Sequence changes in a minibinder designed against ribosome maturation factor RimM

The starting design was a 68-residue minibinder directed at RimM from an Oscillospiraceae bacterium. Nothing was measured in the laboratory: all structures and outcomes were computed.

Target sequence: MEPDEACMAKQQYLECGMAASTHGVRGTLRLESWCDTPATLAALKTLYRKTSDGAFVPMKVRAASVQKNMVLVSFEELSTLEEAIPFKGTVFYADRNDIRKKRGDVFVADLIGLNVTDAESGEVYGTLSEVISPGGRDIYVVDDVRGGQFMIPVVAEFVREIVTEGEREGIYVSLIEGMRE

Starting design: RRFRRRRSRRRRRRRHANIAYLRYEEPESDDDIVELLKEILAFLKDDPEKYRLMKNIFRKFLEKRKRQ

In silico complex, binder last:
């Protein structure tokens, strides 16, 4: 294990939802979805909970269905309301390998901390701090190497290439005047 | 000492989504980009710093577009 650089290691287990309440008397939990859509969460066959010592424990999904903006999940390990009650408030994780992505899709977790670099000159402007999605379109919030923050709307004109692995790992951009102050 | 305001915490609910897909669509037309920036500005009204930054981006994009 390499102890010195966390930004090179990808998270294996990604937060995907949280049990907001119980549902019924047979152990079903009602989850708030943190996936792109609730259907993405409902399609997972295994979820994971994180123990107090940091280990990830699998919980097999017996059945799942979308209910409005929430997902009803029955686990093979939970059969009664009494068994389900302690899980209220539990954050569930998904194995990154179980989540299907379309070509060109990336996890936000893989973007945070990447260098934001000018596509033509190679100048490093800063590191990605946050992805926000006002109105359903993504904006990159960048911690500027000079201090402060600036924003880049995620459209092909501004965000030219995203590389999430290897030595060229980074976000490559073409800024217009004024974006960086 | 600077403390975060209550309103900024309401928008952090989207920051808990570590599983999100950033899908690349076909390039936006300039008119589509204008509409996107307007929507972004409306959602940023309660964050004065981000609103000002995005408004400047919007203005600069419109200036660039006029030179074409």
């Amino acid at each position: 294990m390499e102890p010195d650089e966390a930004c090179m290691a990808k998270q294996q287990y990604l937060e995907c939802g949280m049990a907001a309440s119980t549902h019924g008397v047979r152990g079903t939990l009602r989850l708030e979805s943190w996936c792109d859509t609730p259907a993405t969460l409902a399609a997972l066959k295994t979820l994971y909970r994180k123990t107090s010592d940091g280990a990830f424990v699998p919980m097999k999904v017996r059945a799942a269905s979308v209910q409005k903006n929430m997902v009803l999940v029955s686990f093979e390990e939970l059969s009664t309301l009494e068994e389900a009650i302690p899980f209220k408030g539990t954050v569930f994780y998904a194995d990154r390998n179980d989540i299907r992505k379309k070509r060109g899709d990336v996890f936000v977790a893989d973007l945070i901390g990447l260098n934001v670099t000018d596509a033509e000159s190679g100048e490093v402007y800063g590191t990605l701090s946050e992805v926000i999605s006002p109105g359903g379109r993504d904006i990159y919030v960048v911690d500027d190497v000079r201090g402060g923050q600036f924003m880049i709307p995620v459209v092909a004109e501004f965000v030219r290439e995203i590389v999430t692995e290897g030595e060229r790992e980074g976000i490559y951009v073409s800024l217009i005047e004024g974006m960086r102050e | 000492r600077r403390f975060r305001r209550r309103r900024s915490r309401r928008r952090r609910r989207r920051r808990h989504a570590n599983i999100a897909y950033l899908r690349y669509e076909e390039p936006e037309s300039d008119d589509d980009i204008v509409e996107l920036l307007k929507e972004i500005l409306a959602f940023l009204k309660d964050d004065p710093e981000k609103y000002r930054l995005m408004k400047n981006i919007f203005r600069k994009f419109l200036e660039k577009r006029k030179r074409q």

A long binder loop lay along the target, with Ile19 against target Leu14, Cys16 and Ile99, and the backbone of Leu22 hydrogen-bonded to target Val106. The binder's second and third helices covered a largely hydrophobic surface that included target Pro134, Ile139, Met151, Pro153 and Val155. At its edge, binder Lys64 formed a salt bridge with target Glu157. Each variant was made from the best design so far and compared with it.

1. The Glu28Asp + Lys64Tyr variant was predicted to be a stronger binder than the starting design. In the binder loop, Glu28 had rested on target Val155, whereas the shorter Asp28 formed a salt bridge with target Arg137, despite lying near the like-charged Glu157. In the third helix, Tyr64 gave up the salt bridge to target Glu157 but stayed against Ile176. The new charge pair and the aromatic ring may both have helped, although the pose also shifted. Both changes were carried forward.

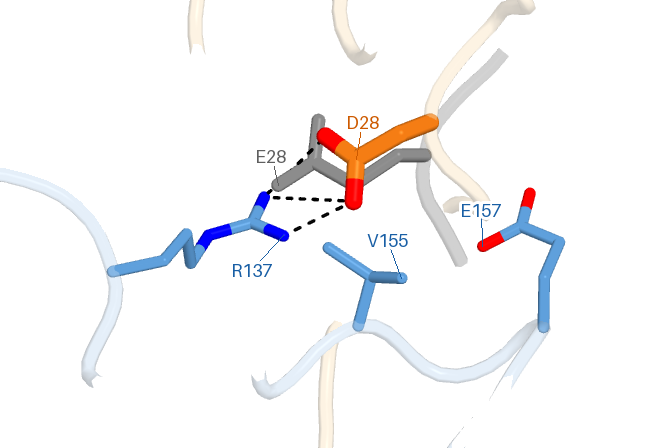
Glu28Asp with target Arg137, Val155 and Glu157, showing the old side chain in gray, the new one in orange and target residues in blue. In every panel, a dashed line is a polar contact in that particular model; the text counts only contacts that most of the models share.

2. For Ile19Ala + Pro27Met, weaker binding was computed. Binder Ile19 had touched target Asp36, Lys101, Asp105 and Phe107. In a shifted pose, Ala19 instead met target Cys16 and made a backbone hydrogen bond with Glu15. Met27 reached target Val155, where proline had only grazed Glu157. Lost bulk at position 19 or a more flexible loop could explain the decline, and neither change was kept.

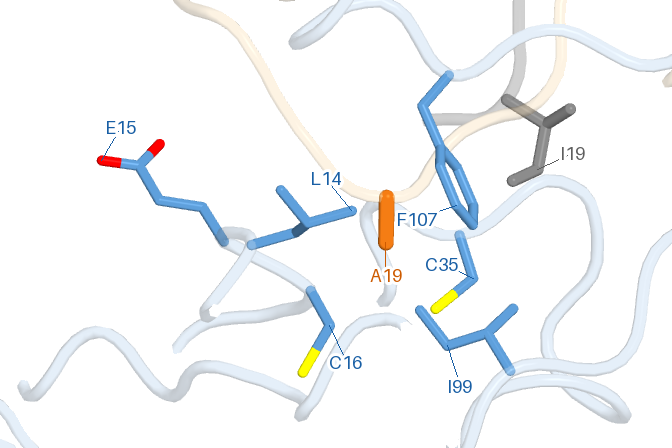
Ile19Ala near target Leu14, Cys16 and Phe107, with the old binder overlaid on the new pose.

3. Ile19Ala + Phe43Lys was expected to weaken binding greatly. The pose shifted, and Ala19 made the same contacts as in the previous variant. In the second helix, Phe43 had covered target Ile132 and Pro134, whereas Lys43 lay against Pro134 and Gly135. Binder Asp28 also lost its salt bridge to target Arg137. The steeper decline suggested that a charged side chain suited this nonpolar spot poorly, and the variant was dropped.

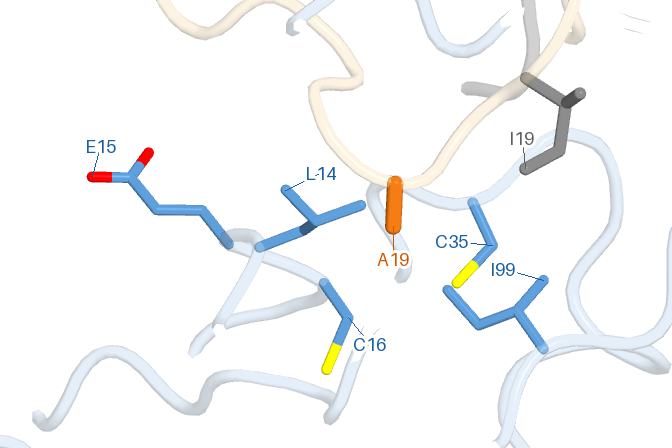
Ile19Ala beside target Glu15, Cys16 and Cys35, with the old binder overlaid on the new pose.

4. When Asp28Glu + Lys60Ile was modeled, it appeared to impair binding severely. Binder Asp28 had paired with target Arg137, and Lys60 in the third helix had rested on target Gly178. The variant gave no reliable pose, so contacts could not explain the result. It was discarded.

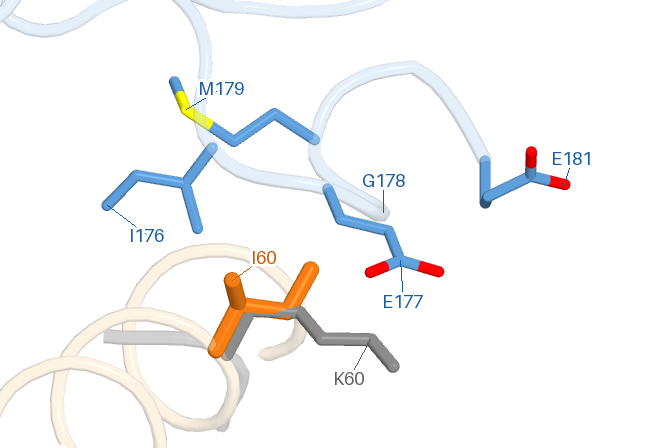
Lys60Ile with target Ile176, Gly178 and Glu181.

5. For the Phe43Ile + Tyr64Lys variant, predicted binding deteriorated sharply. Ile43 kept target Pro134 but no longer reached Ile132. Lys64 regained the salt bridge with target Glu157 while losing the contact that tyrosine had made with Ile176. The bonds from binder Asp28 to target Arg137 and from binder Asn56 to target Gly178 also disappeared. The restored charge pair apparently could not offset these losses, and neither change was retained.

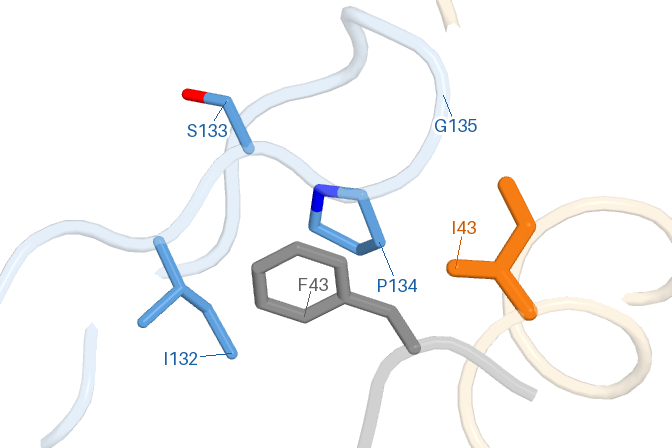
Phe43Ile with target Ile132, Pro134 and Gly135.

6. The Arg15Lys + Phe43Ile variant was predicted to bind more weakly than the best design so far. In the loop, Arg15 had lain against target Val131 and hydrogen-bonded to its backbone, whereas Lys15 only brushed Val108. Ile43 again lost target Ile132, and the variant was set aside. The decline was smaller than when Phe43Ile accompanied Tyr64Lys, which was consistent with a useful role for Tyr64.

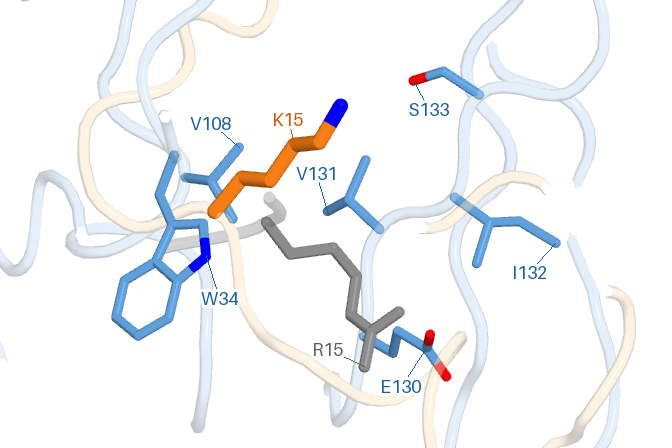
Arg15Lys with target Trp34, Val108 and Val131.

7. The computation for Tyr21Lys + Ile40Trp gave tighter binding. In the second helix, Ile40 had touched only target Ile139. Trp40 spread over target Pro134, Arg137, Ile139 and Pro153 and hydrogen-bonded to the backbone at Pro134 and Arg137. Lys21 made only glancing contact with target Asp105 and Ile162, where tyrosine had rested on Asp105. The pose shifted, and binder Arg12, Arg13 and Arg14 gained contacts. The indole, with its broad face and hydrogen-bond donor, was the likelier contributor, though it was not tested alone. Both changes were carried forward.

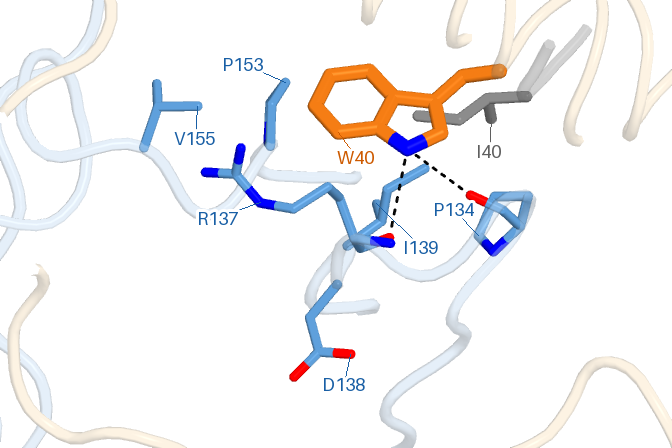
Ile40Trp with target Pro134, Arg137, Ile139 and Pro153.

8. The expectation for Lys50Met + Lys60Ala was weaker binding. In the third helix, Lys50 had lain across target Ile132 and Met151, whereas Met50 met Val141 instead. Ala60 touched target Ile176 and Gly178 but could not keep the salt bridge that lysine had made with Glu181. Binder Asn56 also lost its hydrogen bond to target Gly178. These lysines plausibly served through their long aliphatic stems as well as through charge, and both were retained.

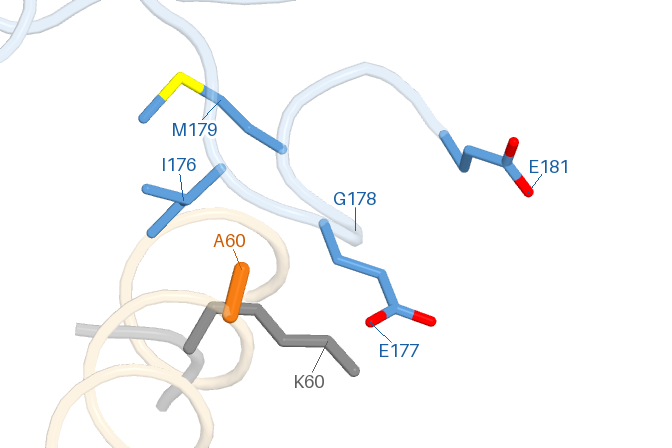
Lys60Ala beside target Ile176, Gly178 and Glu181.

9. In the model, Phe43Trp + Asn56Arg appeared to impair binding. Trp43 added target Gly135 to the existing contact with Pro134. In the third helix, Arg56 preserved the hydrogen bond to the backbone of target Gly178 and also leaned on Gly178 and Glu181. These added contacts did not account for the decline, and the variant was not kept.

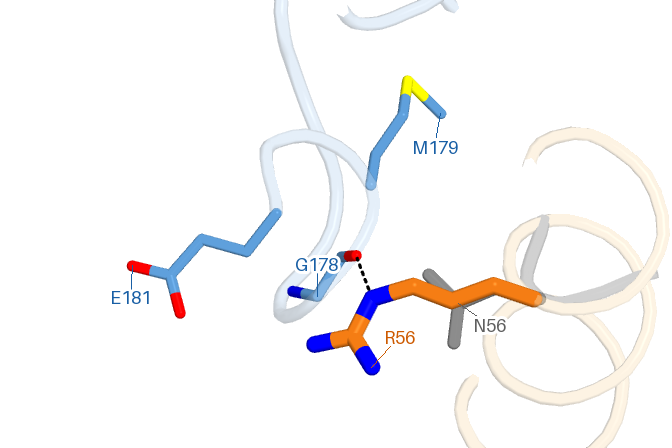
Asn56Arg with target Gly178, Met179 and Glu181.

10. With Arg7Lys + Leu53His, predicted binding fell steeply. Position 7, in the first helix, had no lasting target contact with either residue. Leu53 in the third helix had rested on target Met151, whereas His53 left it and hydrogen-bonded to the backbone of Gly178. Binder Trp40 also lost its hydrogen bond to target Pro134, and Lys50 lost Ile132. A polar ring in this hydrophobic patch was the more plausible cause, and the variant was discarded.

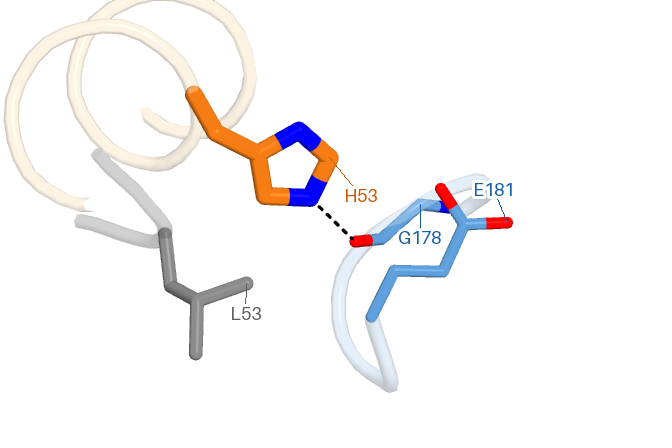
Leu53His with target Gly178 and Glu181, with the old binder overlaid on the new pose.

11. The Asn18Val + Leu44Met variant was a weaker binder in the prediction. In the loop, Asn18 had hydrogen-bonded to target Asp36 and the backbone of Trp34. Val18 made backbone bonds with target Trp34 and Val108 and nestled against Leu14, Cys16 and Phe107, but lost the bond to Asp36. Met44 in the second helix settled on target Met151, which leucine had hardly reached. Binder Arg12, Arg13 and Arg14 each lost a contact, suggesting that the asparagine helped to position the loop. Neither change was kept.

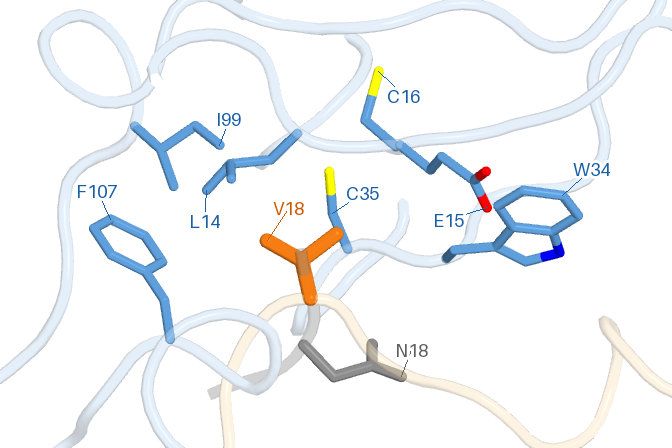
Asn18Val with target Leu14, Cys16, Trp34 and Phe107.

12. For Arg13Glu + Arg15Phe, essentially unaltered binding was computed. Glu13 stayed against target Glu130, as arginine had, despite their like charges. Phe15 took over the arginine's contact with target Trp34. Both loop positions thus seemed tolerant, although opposing effects could have canceled. The best design so far remained as it was.

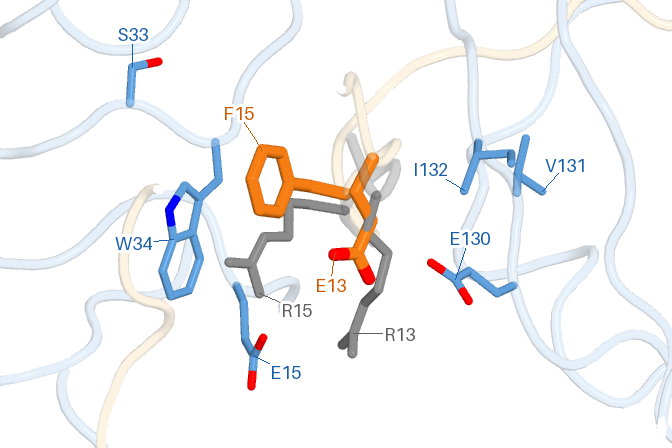
Arg13Glu and Arg15Phe with target Trp34, Glu130 and Val131.

13. Arg4Glu + Phe43Ile was expected to strengthen binding. Position 4, in the first helix, made no persistent target contact before or after, and Ile43 rested on target Pro134 as phenylalanine had. The contacts therefore did not explain the gain. Phe43Ile had earlier appeared in two less favorable variants, but Phe43 had lost its contact with target Ile132 when Tyr21Lys + Ile40Trp was introduced, so the ring may have become dispensable. Both changes were carried forward.

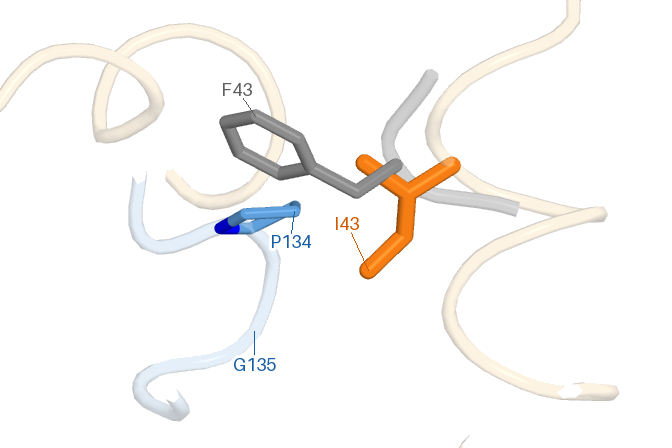
Phe43Ile with target Pro134 and Gly135.

14. Modeling of Ala17Pro + Leu37Met indicated impaired binding. In the loop, Ala17 had lightly touched several target residues, including Leu14, Trp34 and Phe107, whereas Pro17 only skimmed Trp34. Met37 in the second helix reached target Phe158, where leucine had grazed Pro153. The pose shifted, and the backbone bonds from binder Arg12 to target Ser133 and from binder Arg14 to target Val131 were lost. The rigid proline may have distorted the loop, and the variant was dropped.

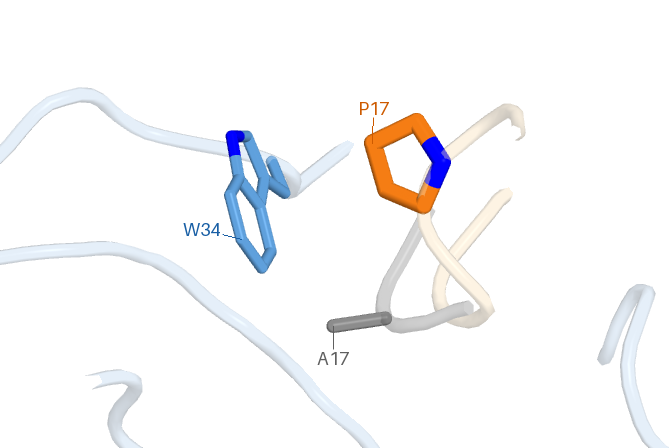
Ala17Pro with target Trp34, with the old binder overlaid on the new pose.

15. For the Arg15Leu + Ile57Phe variant, binding was predicted to deteriorate. Leu15 kept the contact with target Trp34. In the third helix, Ile57 had sat among target Met151, Pro153 and Met179, and Phe57 exchanged Met151 for Phe158. Since position 15 had already tolerated a hydrophobic residue, a poorer fit of the ring at 57 was the likelier explanation. Neither change was kept.

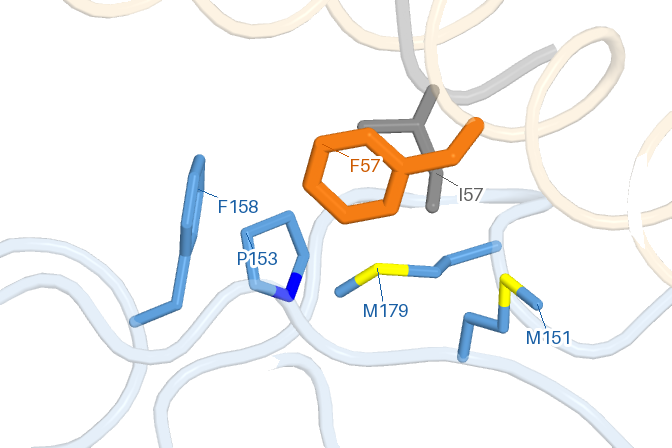
Ile57Phe with target Met151, Pro153, Phe158 and Met179.

The best design overall was variant 13, which differed from the start by Arg4Glu + Tyr21Lys + Glu28Asp + Ile40Trp + Phe43Ile + Lys64Tyr. It was predicted to bind far more strongly than the starting design, with a confidently modeled interface.

Final design: RRFERRRSRRRRRRRHANIAKLRYEEPDSDDDIVELLKEWLAILKDDPEKYRLMKNIFRKFLEYRKRQ

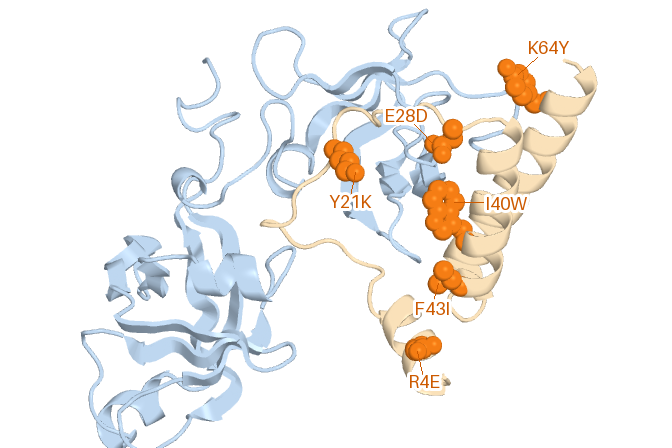
The final complex, with the target in pale blue, the binder in pale orange and side chains that differ from the start as orange spheres.

The predictions favored a hydrophobic helical face bordered by polar contacts, although the pairing of changes left each individual preference an inference. At the center, they favored a large aromatic hydrogen-bond donor at binder position 40, over target Pro134, Ile139 and Pro153, and aliphatic Leu53 and Ile57 against target Met151. Isoleucine sufficed at position 43 once Trp40 was present. Around the edge, they favored Asp28 paired with target Arg137, Lys50 across target Ile132 and Met151, Lys60 paired with target Glu181, and Tyr64 against target Ile176.

In the binder loop, the predictions favored a small residue at 17, the polar Asn18 bonded to target Asp36, and the bulkier Ile19 against target Phe107. They also favored preserving the backbone bonds to target Val131 and Ser133. The substitutions to avoid, on this evidence, were proline at 17, alanine at 19, lysine at 43, histidine at 53, phenylalanine at 57 and loss of the lysine at 60.